# Side-chain swaps in a minibinder against a bacterial hypoxanthine phosphoribosyltransferase

The site on this bacterial hypoxanthine phosphoribosyltransferase posed a mixed chemical problem: a binder had to cover a hydrophobic patch, satisfy an exposed strand edge and accommodate nearby charges of both signs. All structures and outcomes here reflect a computed view of the interface, not laboratory measurements.

Target sequence: MQQDIERILIDRHTIANRVRELAEQITADFHEKDELPEITIVPILTGSFMFVADLIRDLPLRMQIRLISVSSYPGTSTTAQKAKVGSDLDDLPASLAGSHVLLVDDILDSGQTIKLVSEILSAKNPESLKTCVLLRKQREAAMQQPVDYVAFDIPDEFVVGYGLDYDDYYRNLPDIVVLKPDVVSESQEG

Starting binder sequence: SEYERQRAFLREARAAIDAKPSTEAELLLDLLEVGLDNPRSVFSFDIKQARKVFVKFGILKPQ

Predicted structure:
């Protein structure tokens, strides 16, 4: 597995420090409200789960988590993607009135999934909706998508580790890494 | 209590995952356990909603 790694992009200690810093920022923002409300965390994709677990360890807040079965839908039509995402979100209440929602995703690349999920969540009338991503790629589509919290801005490279996978591999790596090019290109054909 | 019911749900999910392990299932379970085990916060989840998701992920059977 380490032989497949070209380089460590963000090591585990940098991740831990940034997650703590981000949790402090989120906590401070919620304290600006006159009463400390319950934060409802909605994680997208399995890729965000390690990030969310570390984030909630550092959030000294009243929290509810609402699990969803949404995953990324690259390469499908917008209509089909919207229908699939809507169906996957049927596990949520019809109304989120009174809820302060934090939508969390692992990587903002095209922005399509977070945009669609945000639209559906907004239609449920939450008291507030904030978005948080672990990684934002430095590309036009990602930089144009509104996001309230970004842990790291990264180059437009393919990355794995810390919950991010390639064909369900590398997810458990503690660092965020760039894979060697031959690993990525060859596995698609095999 | 609600906490006791949440713990019972997590024990059920753990047993199912031990019988048919997967990385995705482990991460889902770990997330809920981390939240409930954290003494610095008040954490909750809706058991019925969580069960529906665990069924969709193939971890638990429909009731």

The 63-residue binder laid Leu27, Leu28 and Leu31 of its second helix around target Phe49, while its short strand paired with target Met63 and Ile65. Each mutant was made from, and compared with, the best binder so far, called the working design.

## E24S and F45P

With E24S and F45P, the binder's predicted hold loosened sharply. Binder Glu24 had hydrogen-bonded to target Thr46, while Phe45 only grazed target Ile65. The mutant could not be placed reliably. Proline may have distorted the adjoining binder strand, but neither swap was tested alone.

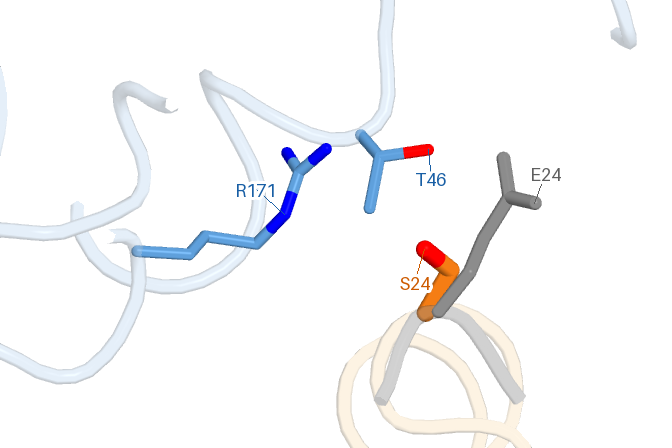
E24S laid onto the earlier pose, with the old side chain gray, the new one orange, and target Thr46 and Arg171 blue. Each close-up shows one of several predicted models, with close polar atoms joined by dashes; the description keeps to bonds found in a majority of the models.

## S44T and F57M

S44T with F57M was of interest because it improved predicted binding. Binder Thr44 kept the backbone bonds to target Met63 and Ile65 and added packing against Gln64. Binder Met57 reached target Phe49, whereas phenylalanine had only brushed Thr46. Threonine's preference for strands or methionine's flexibility may have helped. Both swaps were carried forward.

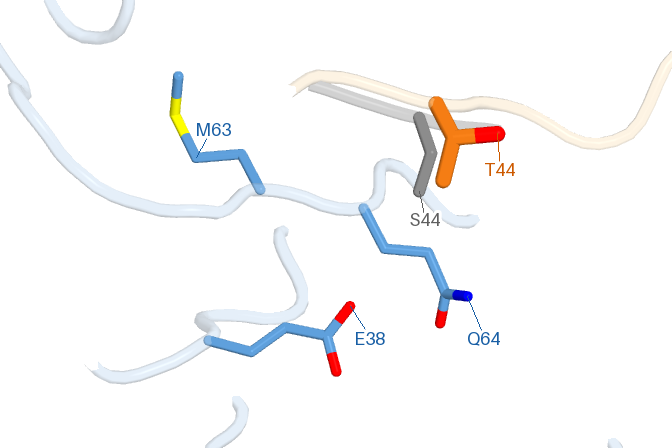
S44T beside target Glu38, Met63 and Gln64.

## R40K and S41G

Under R40K and S41G, the modelled interaction was favoured. Binder Arg40 had hydrogen-bonded to the backbone of target Arg57; lysine instead lay against target Asp58 and Pro60, forming a salt bridge with the aspartate. Binder Gly41, like serine, made little contact, but perhaps let the loop settle. Both swaps joined the working design.

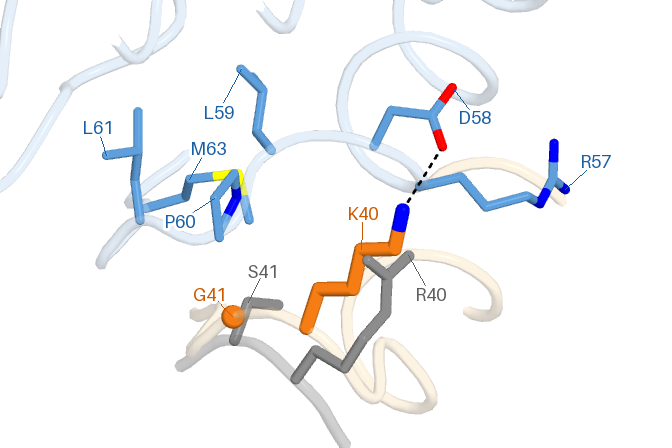
R40K and S41G near target Arg57, Asp58, Pro60 and Met63.

## L31Y

With L31Y, the computed grip weakened greatly. Binder Leu31 had nestled among target Phe49, Val52, Ala53 and Ile65, and tyrosine additionally reached Pro43 and Ile56. Despite the wider contact, this hydrophobic pocket probably accommodated a bulky ring and its polar hydroxyl poorly.

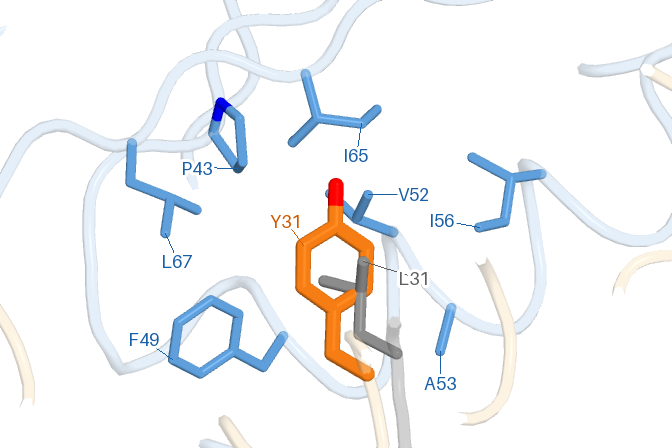
L31Y among target Pro43, Phe49, Val52, Ala53, Ile56 and Ile65.

## K40S and K52E

K40S with K52E merited attention because it impaired predicted binding. Binder Ser40 still touched target Pro60 but lost the salt bridge to Asp58. Binder Lys52 had paired with target Asp91, where glutamate now set like charges together. Either electrostatic change could explain the decline.

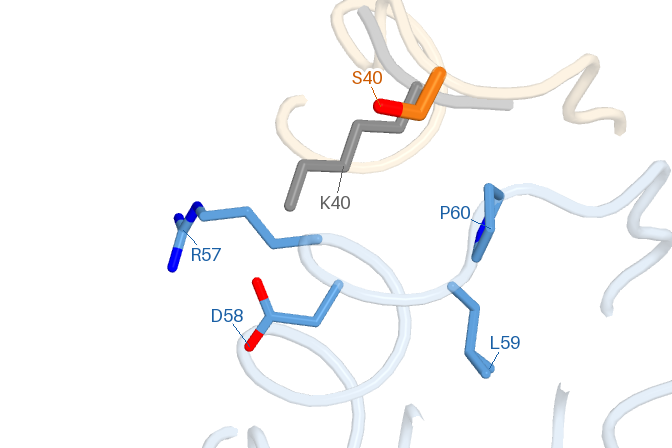
K40S beside target Asp58 and Pro60.

## F43I

Under F43I, the modelled interaction was disfavoured. On the binder strand, isoleucine retained phenylalanine's contacts with target Ile56 and Ile65 and added Met63. However, binder Val42 and Thr44 lost their packing against target Arg62 and Gln64, suggesting that the ring helped seat the whole strand.

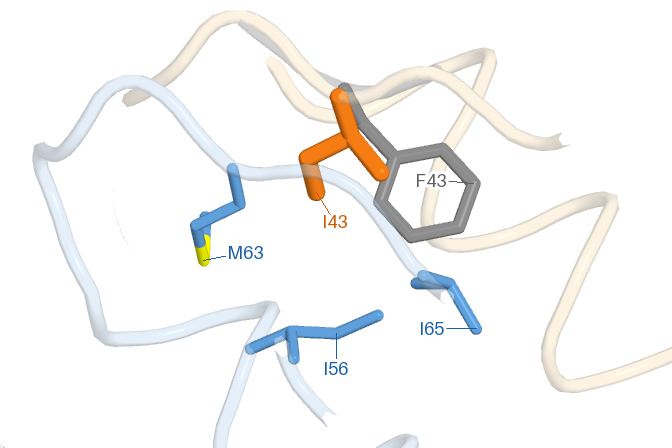
F43I against target Ile56, Met63 and Ile65.

## Q49V and K56Q

With Q49V and K56Q, the expected hold loosened. In the binder's third helix, Val49 still touched target Asp91 but could not reproduce glutamine's hydrogen bond to the Leu67 backbone. Binder Gln56 lacked lysine's bond to target Ser69 and found no stable partner. Either lost bond may have mattered.

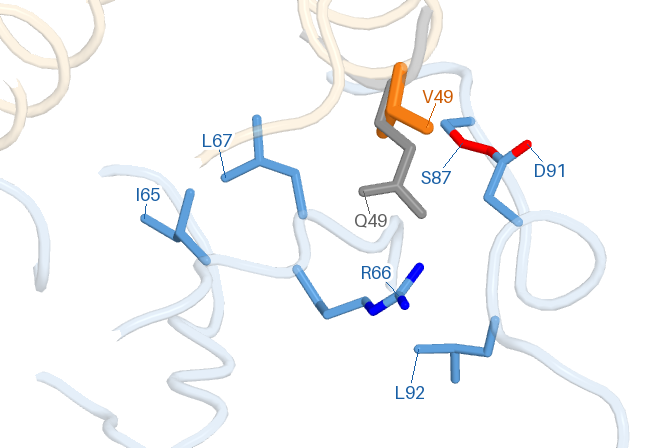
Q49V near target Arg66, Leu67 and Asp91.

## L31I and K52R

L31I with K52R was worth a look because it weakened computed binding. Binder Ile31 lost leucine's contact with target Ile65, while Arg52 kept the salt bridge to target Asp91 without lysine's packing. Binder Glu24 also lost its salt bridge to target Arg171. The swaps' contributions could not be separated.

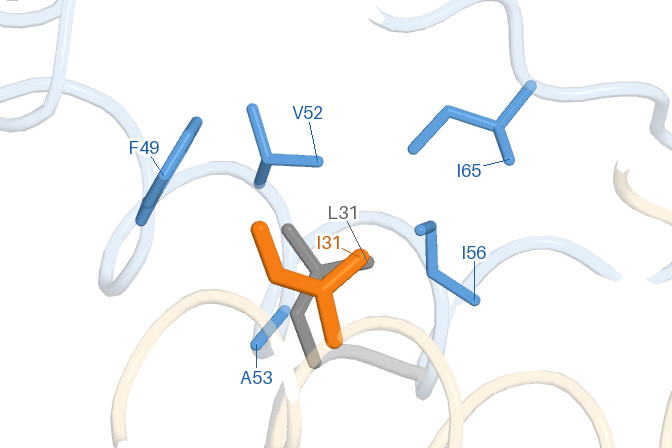
L31I among target Phe49, Val52, Ala53 and Ile65.

## G41I and Q49W

Under G41I and Q49W, the predicted interaction was strongly disfavoured. Binder Trp49 preserved the bond to the target Leu67 backbone and added contact with Ile68. Binder Ile41 pressed against target Met63, while neighbouring Asn38 and Lys40 lost their polar links to target Ile56 and Asp58. The added bulk may have displaced this loop.

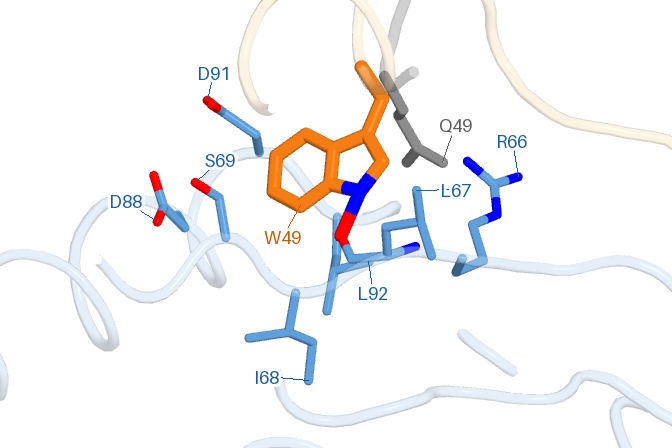
Q49W near target Leu67, Ile68 and Asp91.

## G41S and A50W

With G41S and A50W, the modelled hold slackened severely. Binder Gly41 had skimmed the target loop around Pro60, and Ala50 had scarcely met target Leu67. No dependable arrangement emerged for the mutant. Because earlier designs had tolerated Ser41, crowding by tryptophan seemed the likelier cause.

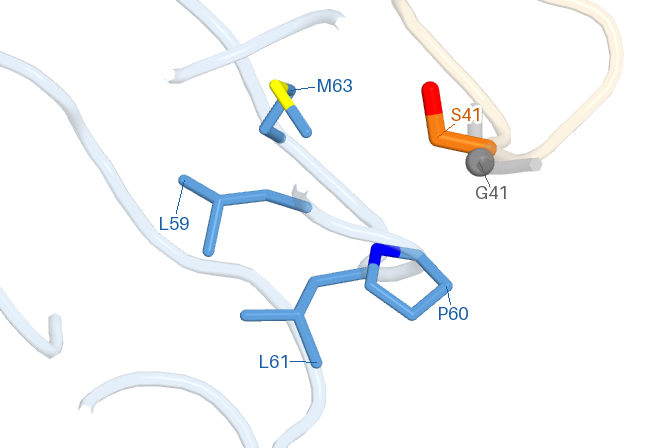
G41S near target Leu59, Pro60, Leu61 and Met63.

## L31M and F45L

L31M with F45L was of interest because it impaired predicted binding. Binder Met31 kept leucine's pocket contacts and extended to target Pro43, while binder position 45 remained marginal. Binder Thr23 lost its packing and Glu24 its salt bridge with target Arg171, possibly reflecting a shifted helix.

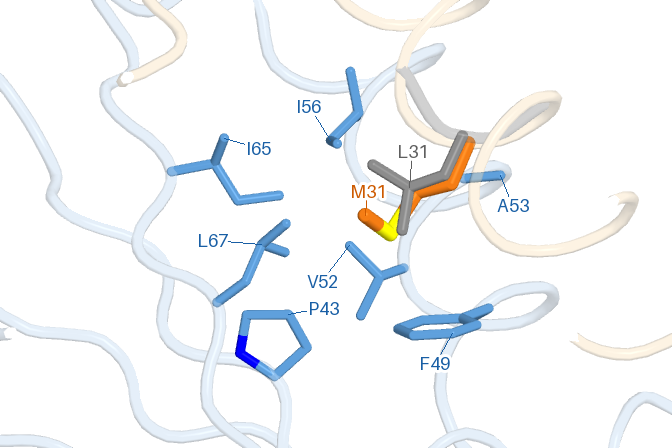
L31M among target Pro43, Phe49, Val52, Ala53 and Ile65.

## L28E and L31I

Under L28E and L31I, the computed interaction was heavily disfavoured. Binder Leu28 had covered target Phe49 and Leu67, but glutamate met target Leu45 instead. Binder Ile31 lost contact with target Ala53. A charge on the hydrophobic patch was plausibly costly, although L28E was not tested alone.

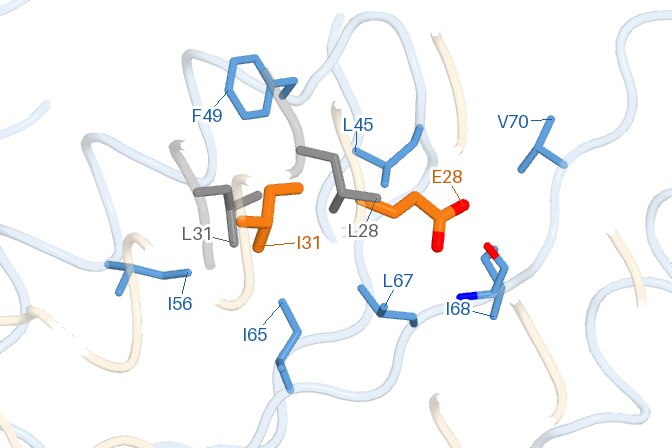
L28E and L31I near target Leu45, Phe49, Ile65 and Leu67.

## L28F and K56I

With L28F and K56I, the predicted grip loosened markedly. Binder Phe28 met target Phe49 and Leu67 as leucine had, whereas binder Ile56 gave up the hydrogen bond to target Ser69 and made no lasting contact. That loss or the ring's bulk could have contributed.

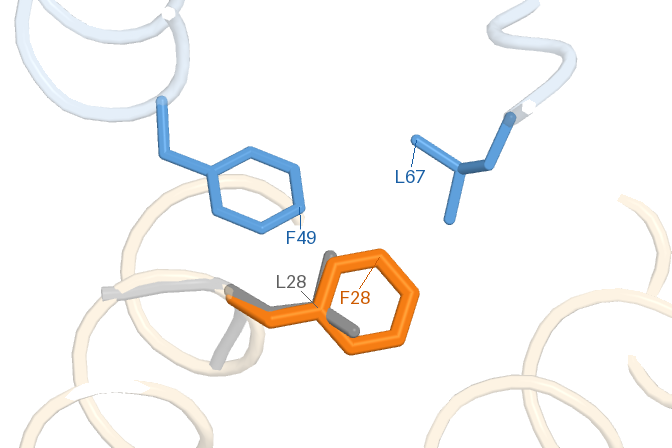
L28F against target Phe49 and Leu67.

## V34L and K40L

V34L with K40L deserved a look because it reduced expected binding. Binder Leu34 touched target Ile56 and Arg57, just as valine had. Binder Leu40 stayed against target Asp58 and Pro60 but could not form the salt bridge. The missing charge or crowding at binder position 34 may have been responsible.

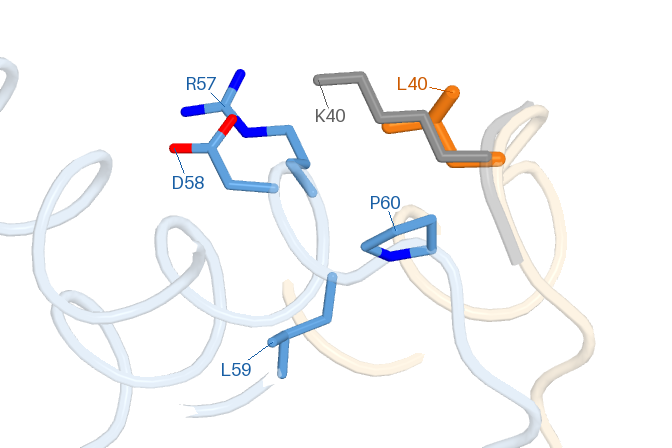
K40L beside target Asp58 and Pro60.

## L31V

Under L31V, the modelled interaction was essentially unaffected. Binder Val31 retained target Phe49 and Ala53 but no longer reached Val52 or Ile65, while binder Asn38 gained a bond to the target Leu59 backbone. The pocket apparently tolerated being underfilled. The working design kept leucine.

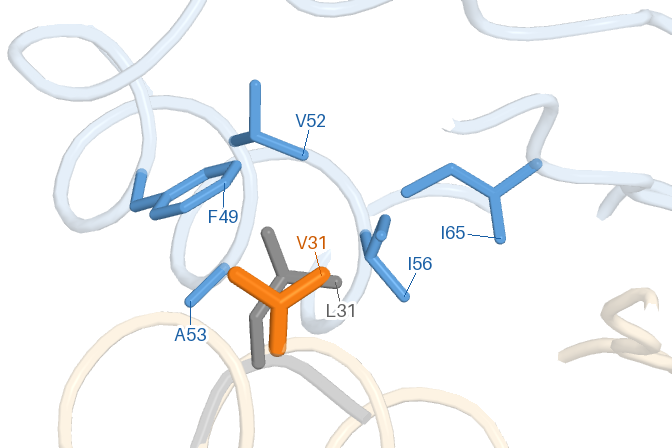
L31V among target Phe49, Val52, Ala53 and Ile65.

## V34A

With V34A, the predicted hold tightened. Valine had rested on target Ile56 and Arg57; alanine met Ala53 and Arg57. Binder Asp30 gained a salt bridge to that arginine and binder Asn38 packed against it, suggesting that the smaller side chain let its neighbours approach. The swap was kept.

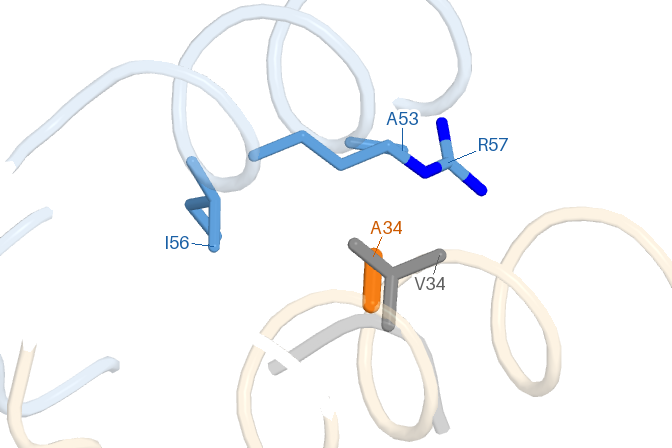
V34A beside target Ala53, Ile56 and Arg57.

## The final design and the target's preferences

The best design combined S44T, F57M, R40K, S41G and V34A. It was predicted to bind far better than the starting binder, with a confidently modelled interface.

Final binder sequence: SEYERQRAFLREARAAIDAKPSTEAELLLDLLEAGLDNPKGVFTFDIKQARKVFVKMGILKPQ

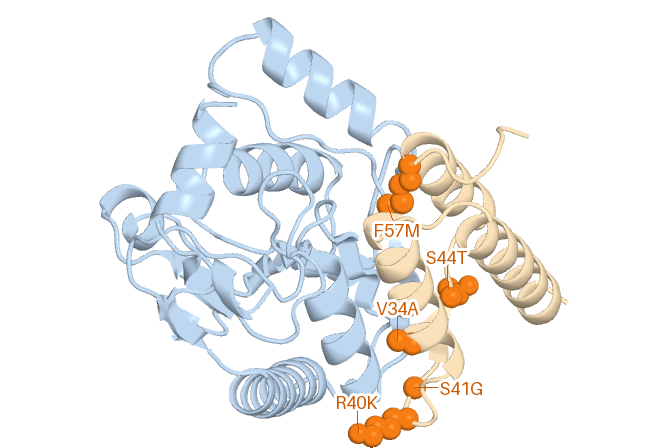
The final complex, with the target pale blue, the binder pale orange and side chains that differ from the start as orange spheres.

The predictions favoured a hydrophobic helix face, with binder Leu27, Leu28 and Leu31 around target Phe49. Binder position 31 accepted valine but not tyrosine, and position 34 preferred a small alanine beside target Arg57. The binder strand paired with the target's backbone and fared better with aromatic Phe43 than with isoleucine. Thr44, Met57 and Gly41 were supported only as parts of paired swaps.

At the rim, the favoured design set binder Lys40 and Lys52 against target Asp58 and Asp91, and polar Gln49 and Lys56 near target Leu67 and Ser69. Mostly on the evidence of paired swaps, the predictions argued against removing these polar groups, placing charge on the hydrophobic patch, putting proline beside the strand, or adding bulk at binder positions 28, 41, 49 and 50.